# Minibinder mutations against an Owenweeksia lipocalin-like protein

A tryptophan flanked by other aromatic rings marks the site on this target, a lipocalin-like domain-containing protein from Owenweeksia hongkongensis. The binder is an 86-residue minibinder. All structures are computed, and each binding change is a model's estimate, not a measurement.

Target sequence: MKILKSTVLACAIAFASCSKDDKEDDQTSQPSAKAGEITYTLDGLTISGTGGGYNWEDTTYFVKHEDGLKQLSIYINGNTEGTYSVGSHTFERNKGFFAYYPDNQTAYEATSGEVKLSKIDGKKVTGTFSGTLTNSKDGSTMKLENGGFNAVTVSSW

Starting binder: MSLKEELKAAFKELLGSDVEVYGVEDDSKILRVFFPDPVDLEKVAELEKALAERGLEAERSSNVMLAIKGKGKDILAKLKEILEER

A model of the two together, with the target as the first chain:
């Protein structure tokens, strides 16, 4: 029996026997976002809520979650399913970007990680995101894990 | 001056802070204005209202980003009108 340290992958070998694994304690079993929602974990605190956004110029997908003054914004500078490495707020083609705003005056911008656009289904987009957020003013960081958006509706703009 | 430089100057005069501007190319239909430093968000809201009164759709997509639907040249013309009325 494998202890916590090794679970996943040893998983690939387990499938050679088709015995089915129930490694539900693995962090990969984190709940995905509900339909229409965004979820993400910031330094261990999980946040979820209704998402929405735009497809700007058919060249950028923008997805956002808001809760009062707090906001998470996600940008995907492309129009195809795939993985977009984190770039910057400069909207580099074929890069992703995301940022967390705990209030109107504070920004934690992704400085590493990726955004995956897993499915484009008409006006609905599904994907994942994760990385490190950095506040450029004081150098503090937050780790964003297990980010996901599921069938979030975007409008053409 | 280039169109991008004119836009940056107009936004700086209206908002009191330097901005970065993206989407100035001839075929772009959305101008994206990024606030690299703290901006007075009440001034941003006033600008959004002034743009809407002149038929320009704008969306503050984040606390550091304003998106304006339109070509940079048309947007610049409206910014100049707003500046002349202050």
């Amino acid at each position: 029996m494998k202890i916590l340290k090794s679970t996943v992958l040893a998983c690939a070998i387990a499938f050679a026997s088709c015995s089915k694994d129930d490694k539900e304690d693995d962090q990969t079993s984190q709940p995905s976002a509900k339909a229409g929602e965004i979820t993400y974990t910031l330094d261990g605190l999980t946040i979820s809520g209704t998402g929405g956004g735009y497809n700007w110029e058919d060249t950028t997908y923008f997805v956002k979650h808001e809760d009062g003054l707090k906001q998470l914004s996600i940008y995907i500078n492309g129009n195809t399913e795939g993985t977009y490495s984190v770039g910057s707020h400069t909207f580099e083609r074929n890069k992703g970007f995301f940022a967390y705003y705990p209030d109107n005056q504070t920004a934690y911008e992704a400085t590493s990680g990726e955004v995956k656009l897993s499915k484009i289904d008409g006006k609905k987009v599904t994907g994942t995101f994760s990385g490190t957020l950095t506040n450029s003013k004081d150098g503090s960081t937050m780790k964003l894990e297990n980010g996901g958006f599921n069938a979030v509706t975007v409008s053409s703009w | 001056m280039s169109l991008k430089e004119e836009l940056k100057a107009a936004f700086k005069e209206l908002l009191g802070s330097d901005v970065e501007v993206y989407g100035v190319e001839d075929d772009s239909k959305i101008l994206r204005v990024f606030f690299p430093d703290p901006v007075d968000l009440e001034k941003v809201a006033e600008l959004e209202k002034a743009l809407a009164e002149r038929g320009l759709e704008a969306e503050r997509s984040s606390n550091v980003m304003l998106a304006i639907k339109g070509k940079g040249k048309d947007i610049l013309a409206k910014l100049k009108e707003i500046l002349e009325e202050r």

Mutations are always in the binder, and each variant is compared with the working design, the best so far.

## The tryptophan patch and nearby loops

The first variant combines I to N at position 30 with I to Y at position 68. Binder I30 rests against target W56, E57 and W157, with a backbone hydrogen bond to that glutamate, while I68 grazes W157. The mutations severely compromise predicted affinity. No reliable pose emerges. A polar amide probably suits the tryptophans poorly, but the bulky tyrosine could also be responsible.

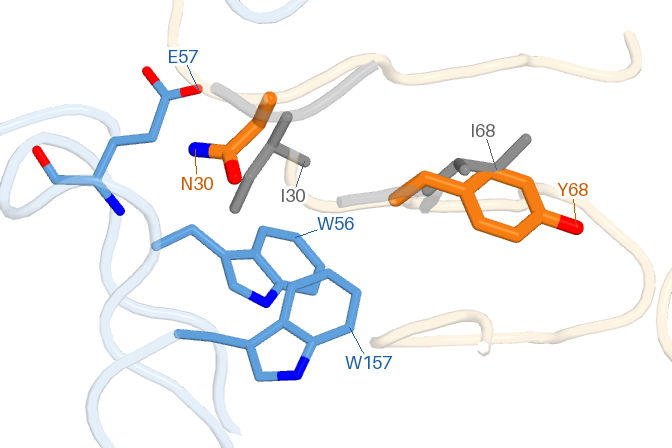
Binder I to N at 30 and I to Y at 68, overlaid on the earlier pose near W56, E57 and W157, with old side chains gray, new ones orange and target residues blue. Throughout, dashed lines are the polar contacts of just the one model drawn; only those that persist from model to model count as bonds in the text.

V to K at position 64 replaces a loop residue lying against target Y101. This variant is a keeper, predicted to bind better. The pose shifts, and the lysine retains the Y101 contact while hydrogen bonding to the backbone of target N104. Its long chain and terminal amine plausibly let it serve both ring and loop.

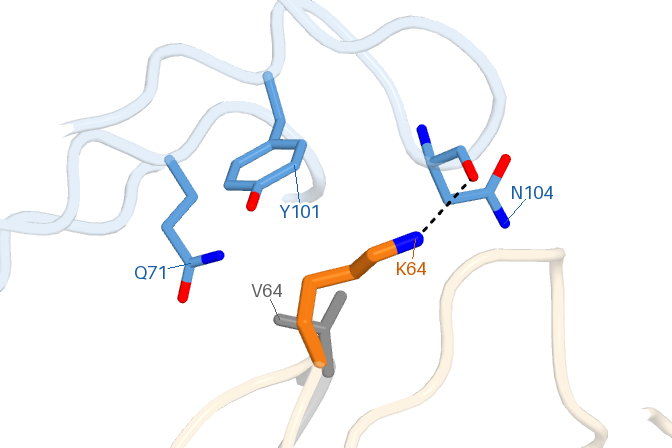
Binder V to K at 64 near target Q71, Y101 and N104, with the old binder overlaid on the new pose.

E to K at position 57 reverses the charge of a strand residue that brushes target W157. This binder is predicted to bind more strongly and becomes the working design. The lysine only skims target S156 and W157, and the pose moves again. Positive charge may suit this acidic target, but the local contacts do not explain the gain.

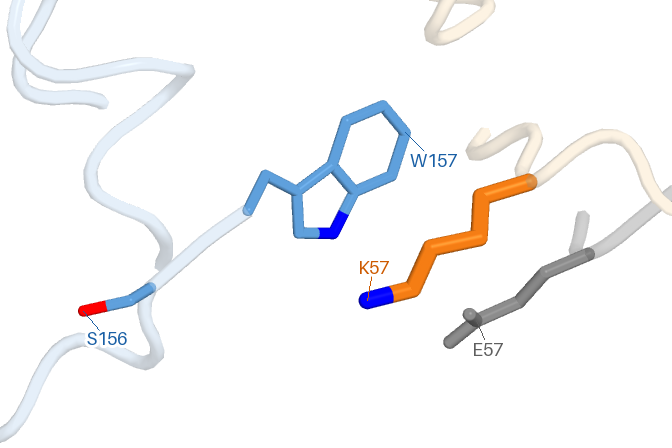
Binder E to K at 57 beside target S156 and W157.

Next come R to K at position 32 and S to I at position 61. Binder R32 hydrogen bonds to target T59, T60 and N77 and touches F91; S61 contacts target W56 and F62 and hydrogen bonds to Y75. Applied to the working design, the pair favors predicted binding and is kept. K32 lies against target W56 and F91, and I61 nestles among W56, F62 and Y75. A hydrocarbon side chain likely fits these rings better than a hydroxyl, though the credit cannot be divided.

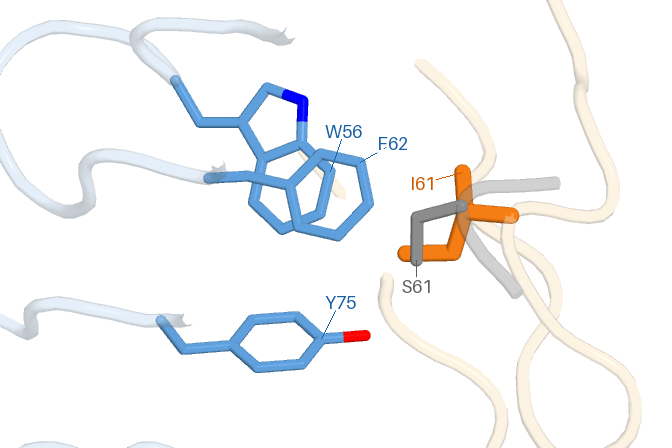
Binder S to I at 61 among target W56, F62 and Y75.

## Around Y101 and N104

One variant joins L to G at position 41, S to P at position 62 and A to S at position 67. Binder L41 touches target N104, S62 hydrogen bonds to Y101, and A67 sits against W56 and W157. The mutations sharply reduce predicted affinity. G41 loses contact, P62 meets target Q71 instead of Y101, and S67 scarcely reaches the tryptophans. Glycine in a helix and proline in a strand may also destabilize the binder.

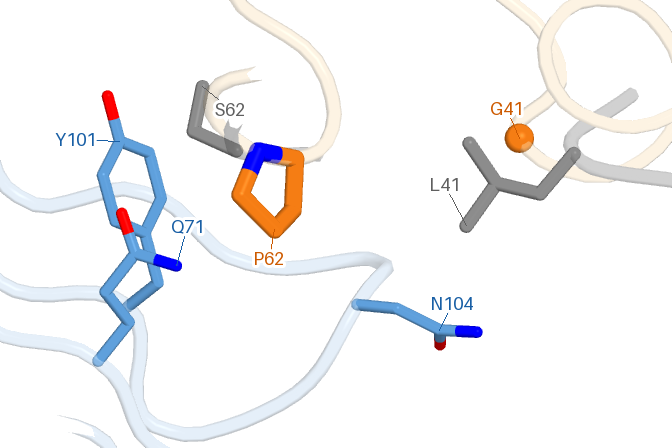
Binder S to P at 62 and L to G at 41 near target Q71, Y101 and N104.

E to Q at position 20 accompanies N to G at position 63. Binder E20 hydrogen bonds to target H89, while N63 contacts Y101 and bonds to the backbone of D103, N104 and T106. This variant is dropped, with far weaker binding expected. Neither replacement holds a contact, and the pose shifts. Glycine has no side chain to grip the loop, a likely contributor.

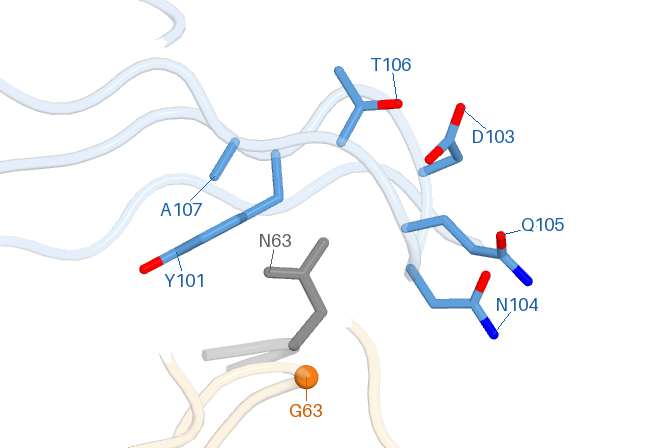
Binder N to G at 63 beside target Y101, D103, N104, Q105, T106 and A107.

## The H89 to F91 loop and the flanks

F to M at position 34, L to M at position 41 and A to Y at position 67 alter residues touching target H89, N104 and the two tryptophans, respectively. This binder is modelled to bind more weakly, so it is set aside. M41 and Y67 keep their partners, but M34 does not, and binder E20 and Y22 also leave target H89. Losing that edge may be the cost.

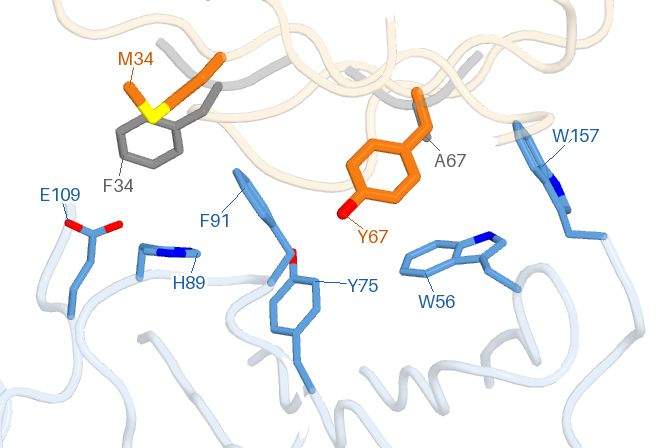
Binder A to Y at 67 and F to M at 34, with target W56, Y75, H89, F91, E109 and W157.

K to W at position 32 comes with M to Y at position 65. Both original residues touch target F91, and K32 also reaches W56. Together the mutations strongly disfavor predicted binding and are discarded. W32 keeps its partners, and Y65 adds target Y75 and a hydrogen bond to T90. However, binder E59 loses its salt bridge to target K64 and its contact with W157, suggesting that the larger rings disturb the fit elsewhere.

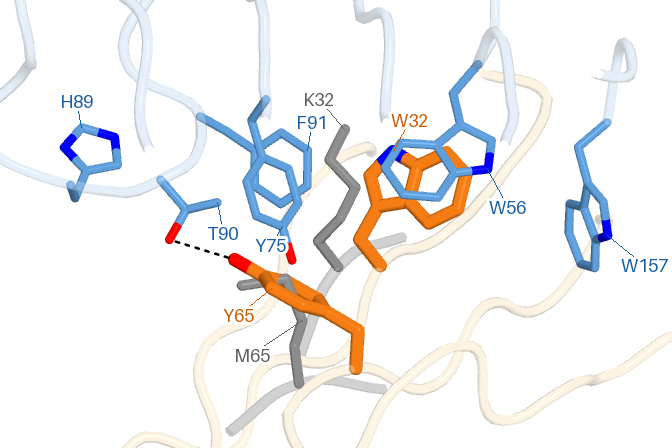
Binder K to W at 32 and M to Y at 65, with target W56, Y75, H89, T90, F91 and W157.

Another variant combines P to W at position 38, L to H at position 41 and K to N at position 57. Binder P38 grazes target K137, L41 contacts N104, and K57 lies against W157. The mutations badly compromise predicted affinity and are not kept. W38 finds no stable partner, H41 hydrogen bonds to the target N104 backbone, and N57 stays on W157. The salt bridge from binder E59 again disappears, which may outweigh the new bond.

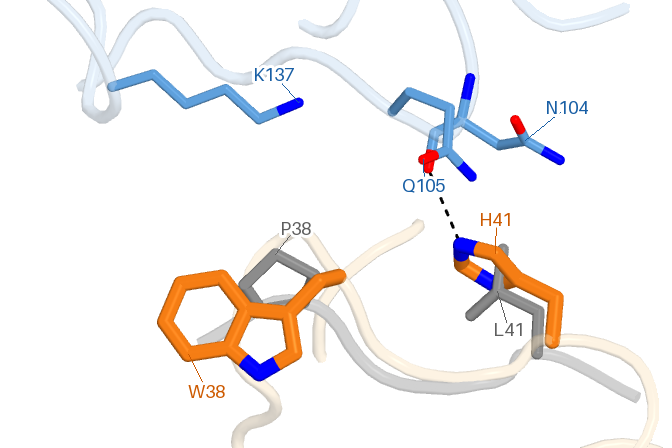
Binder L to H at 41 and P to W at 38 near target N104, Q105 and K137.

A to M at position 58 enlarges a strand residue with no consistent target contact. This variant is dropped, as it is predicted to bind worse. The methionine just reaches target W157, while the pose shifts and binder E20 and Y22 lose target H89. So light a touch apparently does not repay the rearrangement here.

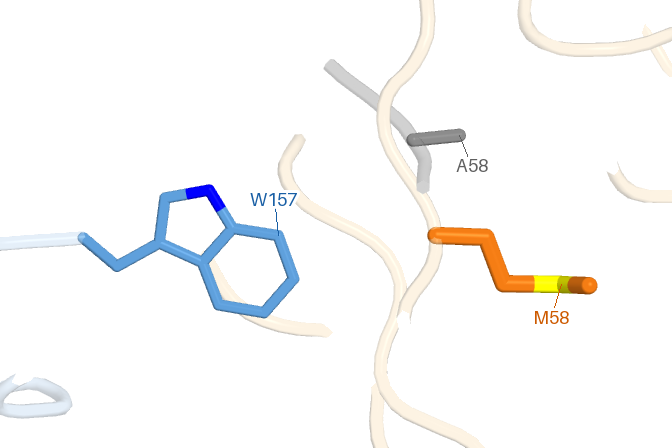
Binder A to M at 58 beside target W157.

Y to Q at position 22 removes a ring lying across target H89, T90 and F91. This binder is expected to bind far more weakly, and the tyrosine stays. Glutamine offers only a hydrogen bond to the target T90 backbone, probably a poor substitute for broad aromatic contact in this pose.

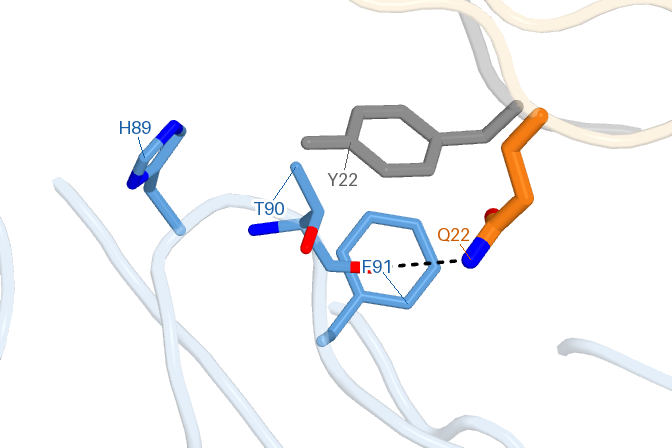
Binder Y to Q at 22 against target H89, T90 and F91.

## Position 63 and the binder's third strand

P to S at position 36, A to M at position 58 and N to T at position 63 are made together. Of the original residues, only N63 engages the target, at Y101 and the loop around N104. Applied to the working design, the set favors predicted binding, and all three carry forward. In a shifted pose, T63 hydrogen bonds to target E109 through both side chain and backbone, and binder L41 gains target Y101, Q105 and T106. Binder E20 and Y22 release target H89, S36 makes no contact, and M58 only grazes target W157. Since M58 alone was unfavorable, the gain seems to need one or both of its companions, most plausibly T63.

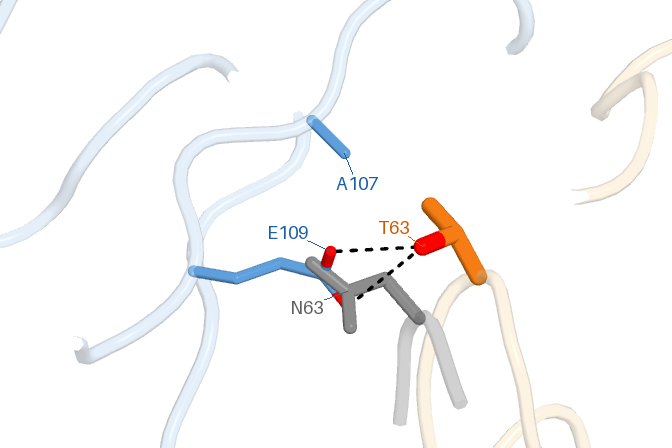
Binder N to T at 63 near target A107 and E109, with the old binder overlaid on the new pose.

F to L at position 34, P to T at position 38 and I to R at position 61 follow. Binder F34 now touches target F91, P38 brushes S136, and I61 sits among W56, F62 and Y75. The mutations greatly lower predicted affinity and are discarded. L34 contacts target T90 and F91, T38 has no partner, and R61 leaves Y75 and approaches target K64. Repulsion between these positive charges is a likely factor, and the shifted pose also undoes the recent gains of binder L41.

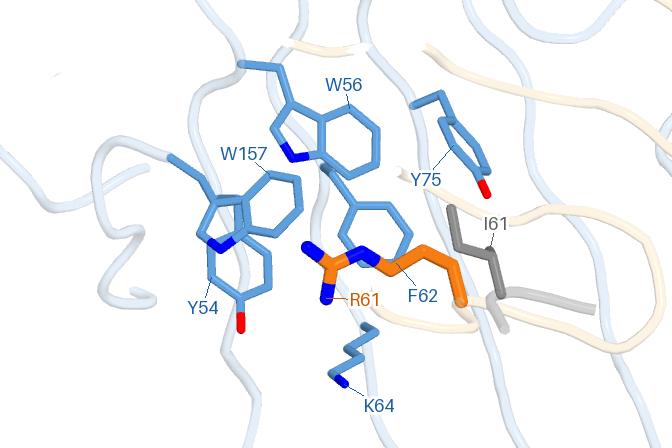
Binder I to R at 61 near target Y54, W56, F62, K64, Y75 and W157, with the old binder overlaid on the new pose.

K to E at position 29 is paired with E to P at position 59. The backbone of binder K29 bonds to target E57. Binder E59 forms a salt bridge with target K64, hydrogen bonds to Y54 and touches W56, F62 and W157. This variant is dropped, with much weaker predicted binding. E29 loses contact, perhaps repelled by the target glutamate, and P59 retains only target F62 and W157. Either loss could matter.

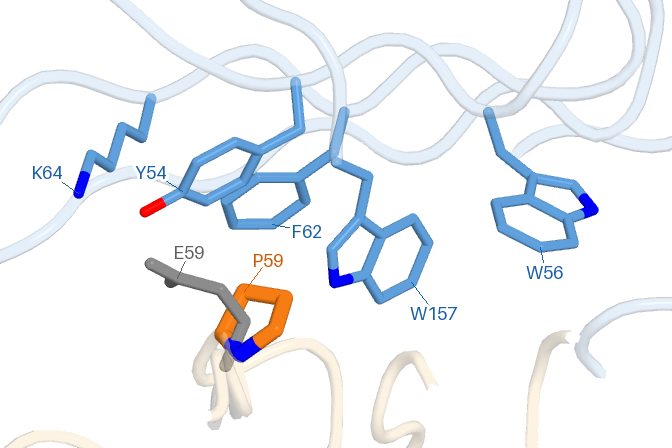
Binder E to P at 59 among target Y54, W56, F62, K64 and W157.

R to F at position 60 replaces a residue that hydrogen bonds to target Q71 and leans on Y101. This binder is predicted to bind more weakly, so arginine stays. Phenylalanine preserves the Y101 contact but cannot make the hydrogen bond, which probably accounts for part of the decline.

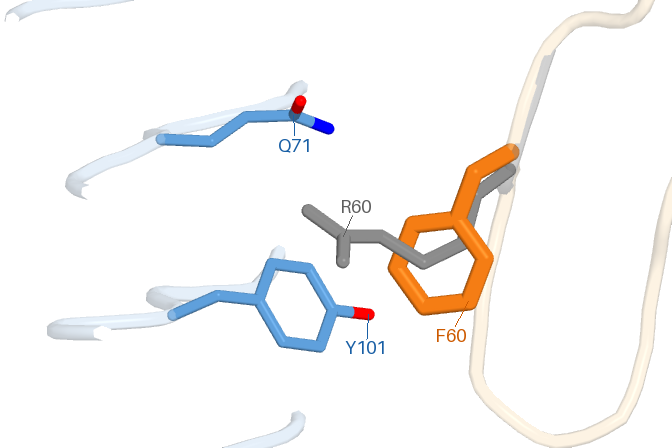
Binder R to F at 60 beside target Q71 and Y101.

## What the target favors

The best design carries K32, S36, K57, M58, I61, T63 and K64. It has a confidently modelled interface and is predicted to bind far better than the starting binder.

Final binder: MSLKEELKAAFKELLGSDVEVYGVEDDSKILKVFFSDPVDLEKVAELEKALAERGLKMERISTKMLAIKGKGKDILAKLKEILEER

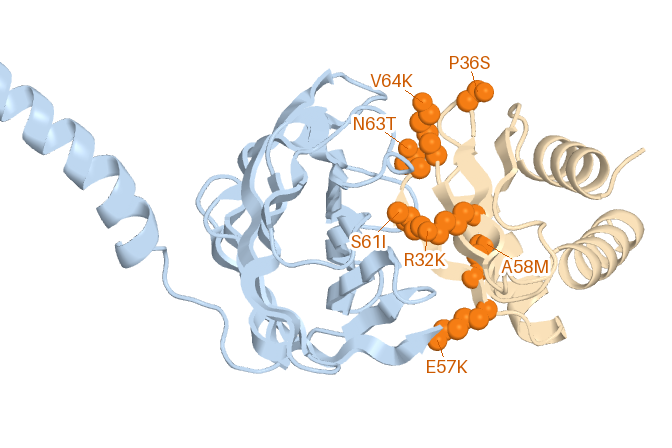
The final complex, with the target pale blue, the binder pale orange and side chains that differ from the start as orange spheres.

The predictions favor nonpolar binder side chains over the target's aromatic patch: I30 and A67 on W56, I61 among W56, F62 and Y75, and M65 and F34 on F91. Around that patch they favor matched polar partners, with binder E59 at target K64 and Y54, R60 at Q71, and T63 at E109. Binder L41 covers the target's Y101 to T106 stretch. Lysines at binder positions 57 and 64 each help on their own, although the latter has no consistent contact in the final pose.

The predictions argue against replacing binder Y22 with glutamine or R60 with phenylalanine. Evidence from combined mutations also discourages positive charge at 61, proline at 59 or 62, glycine at 41 or 63, and large rings at 32 and 65 together. Added contacts appear to help only when the rest of the interface can accommodate them.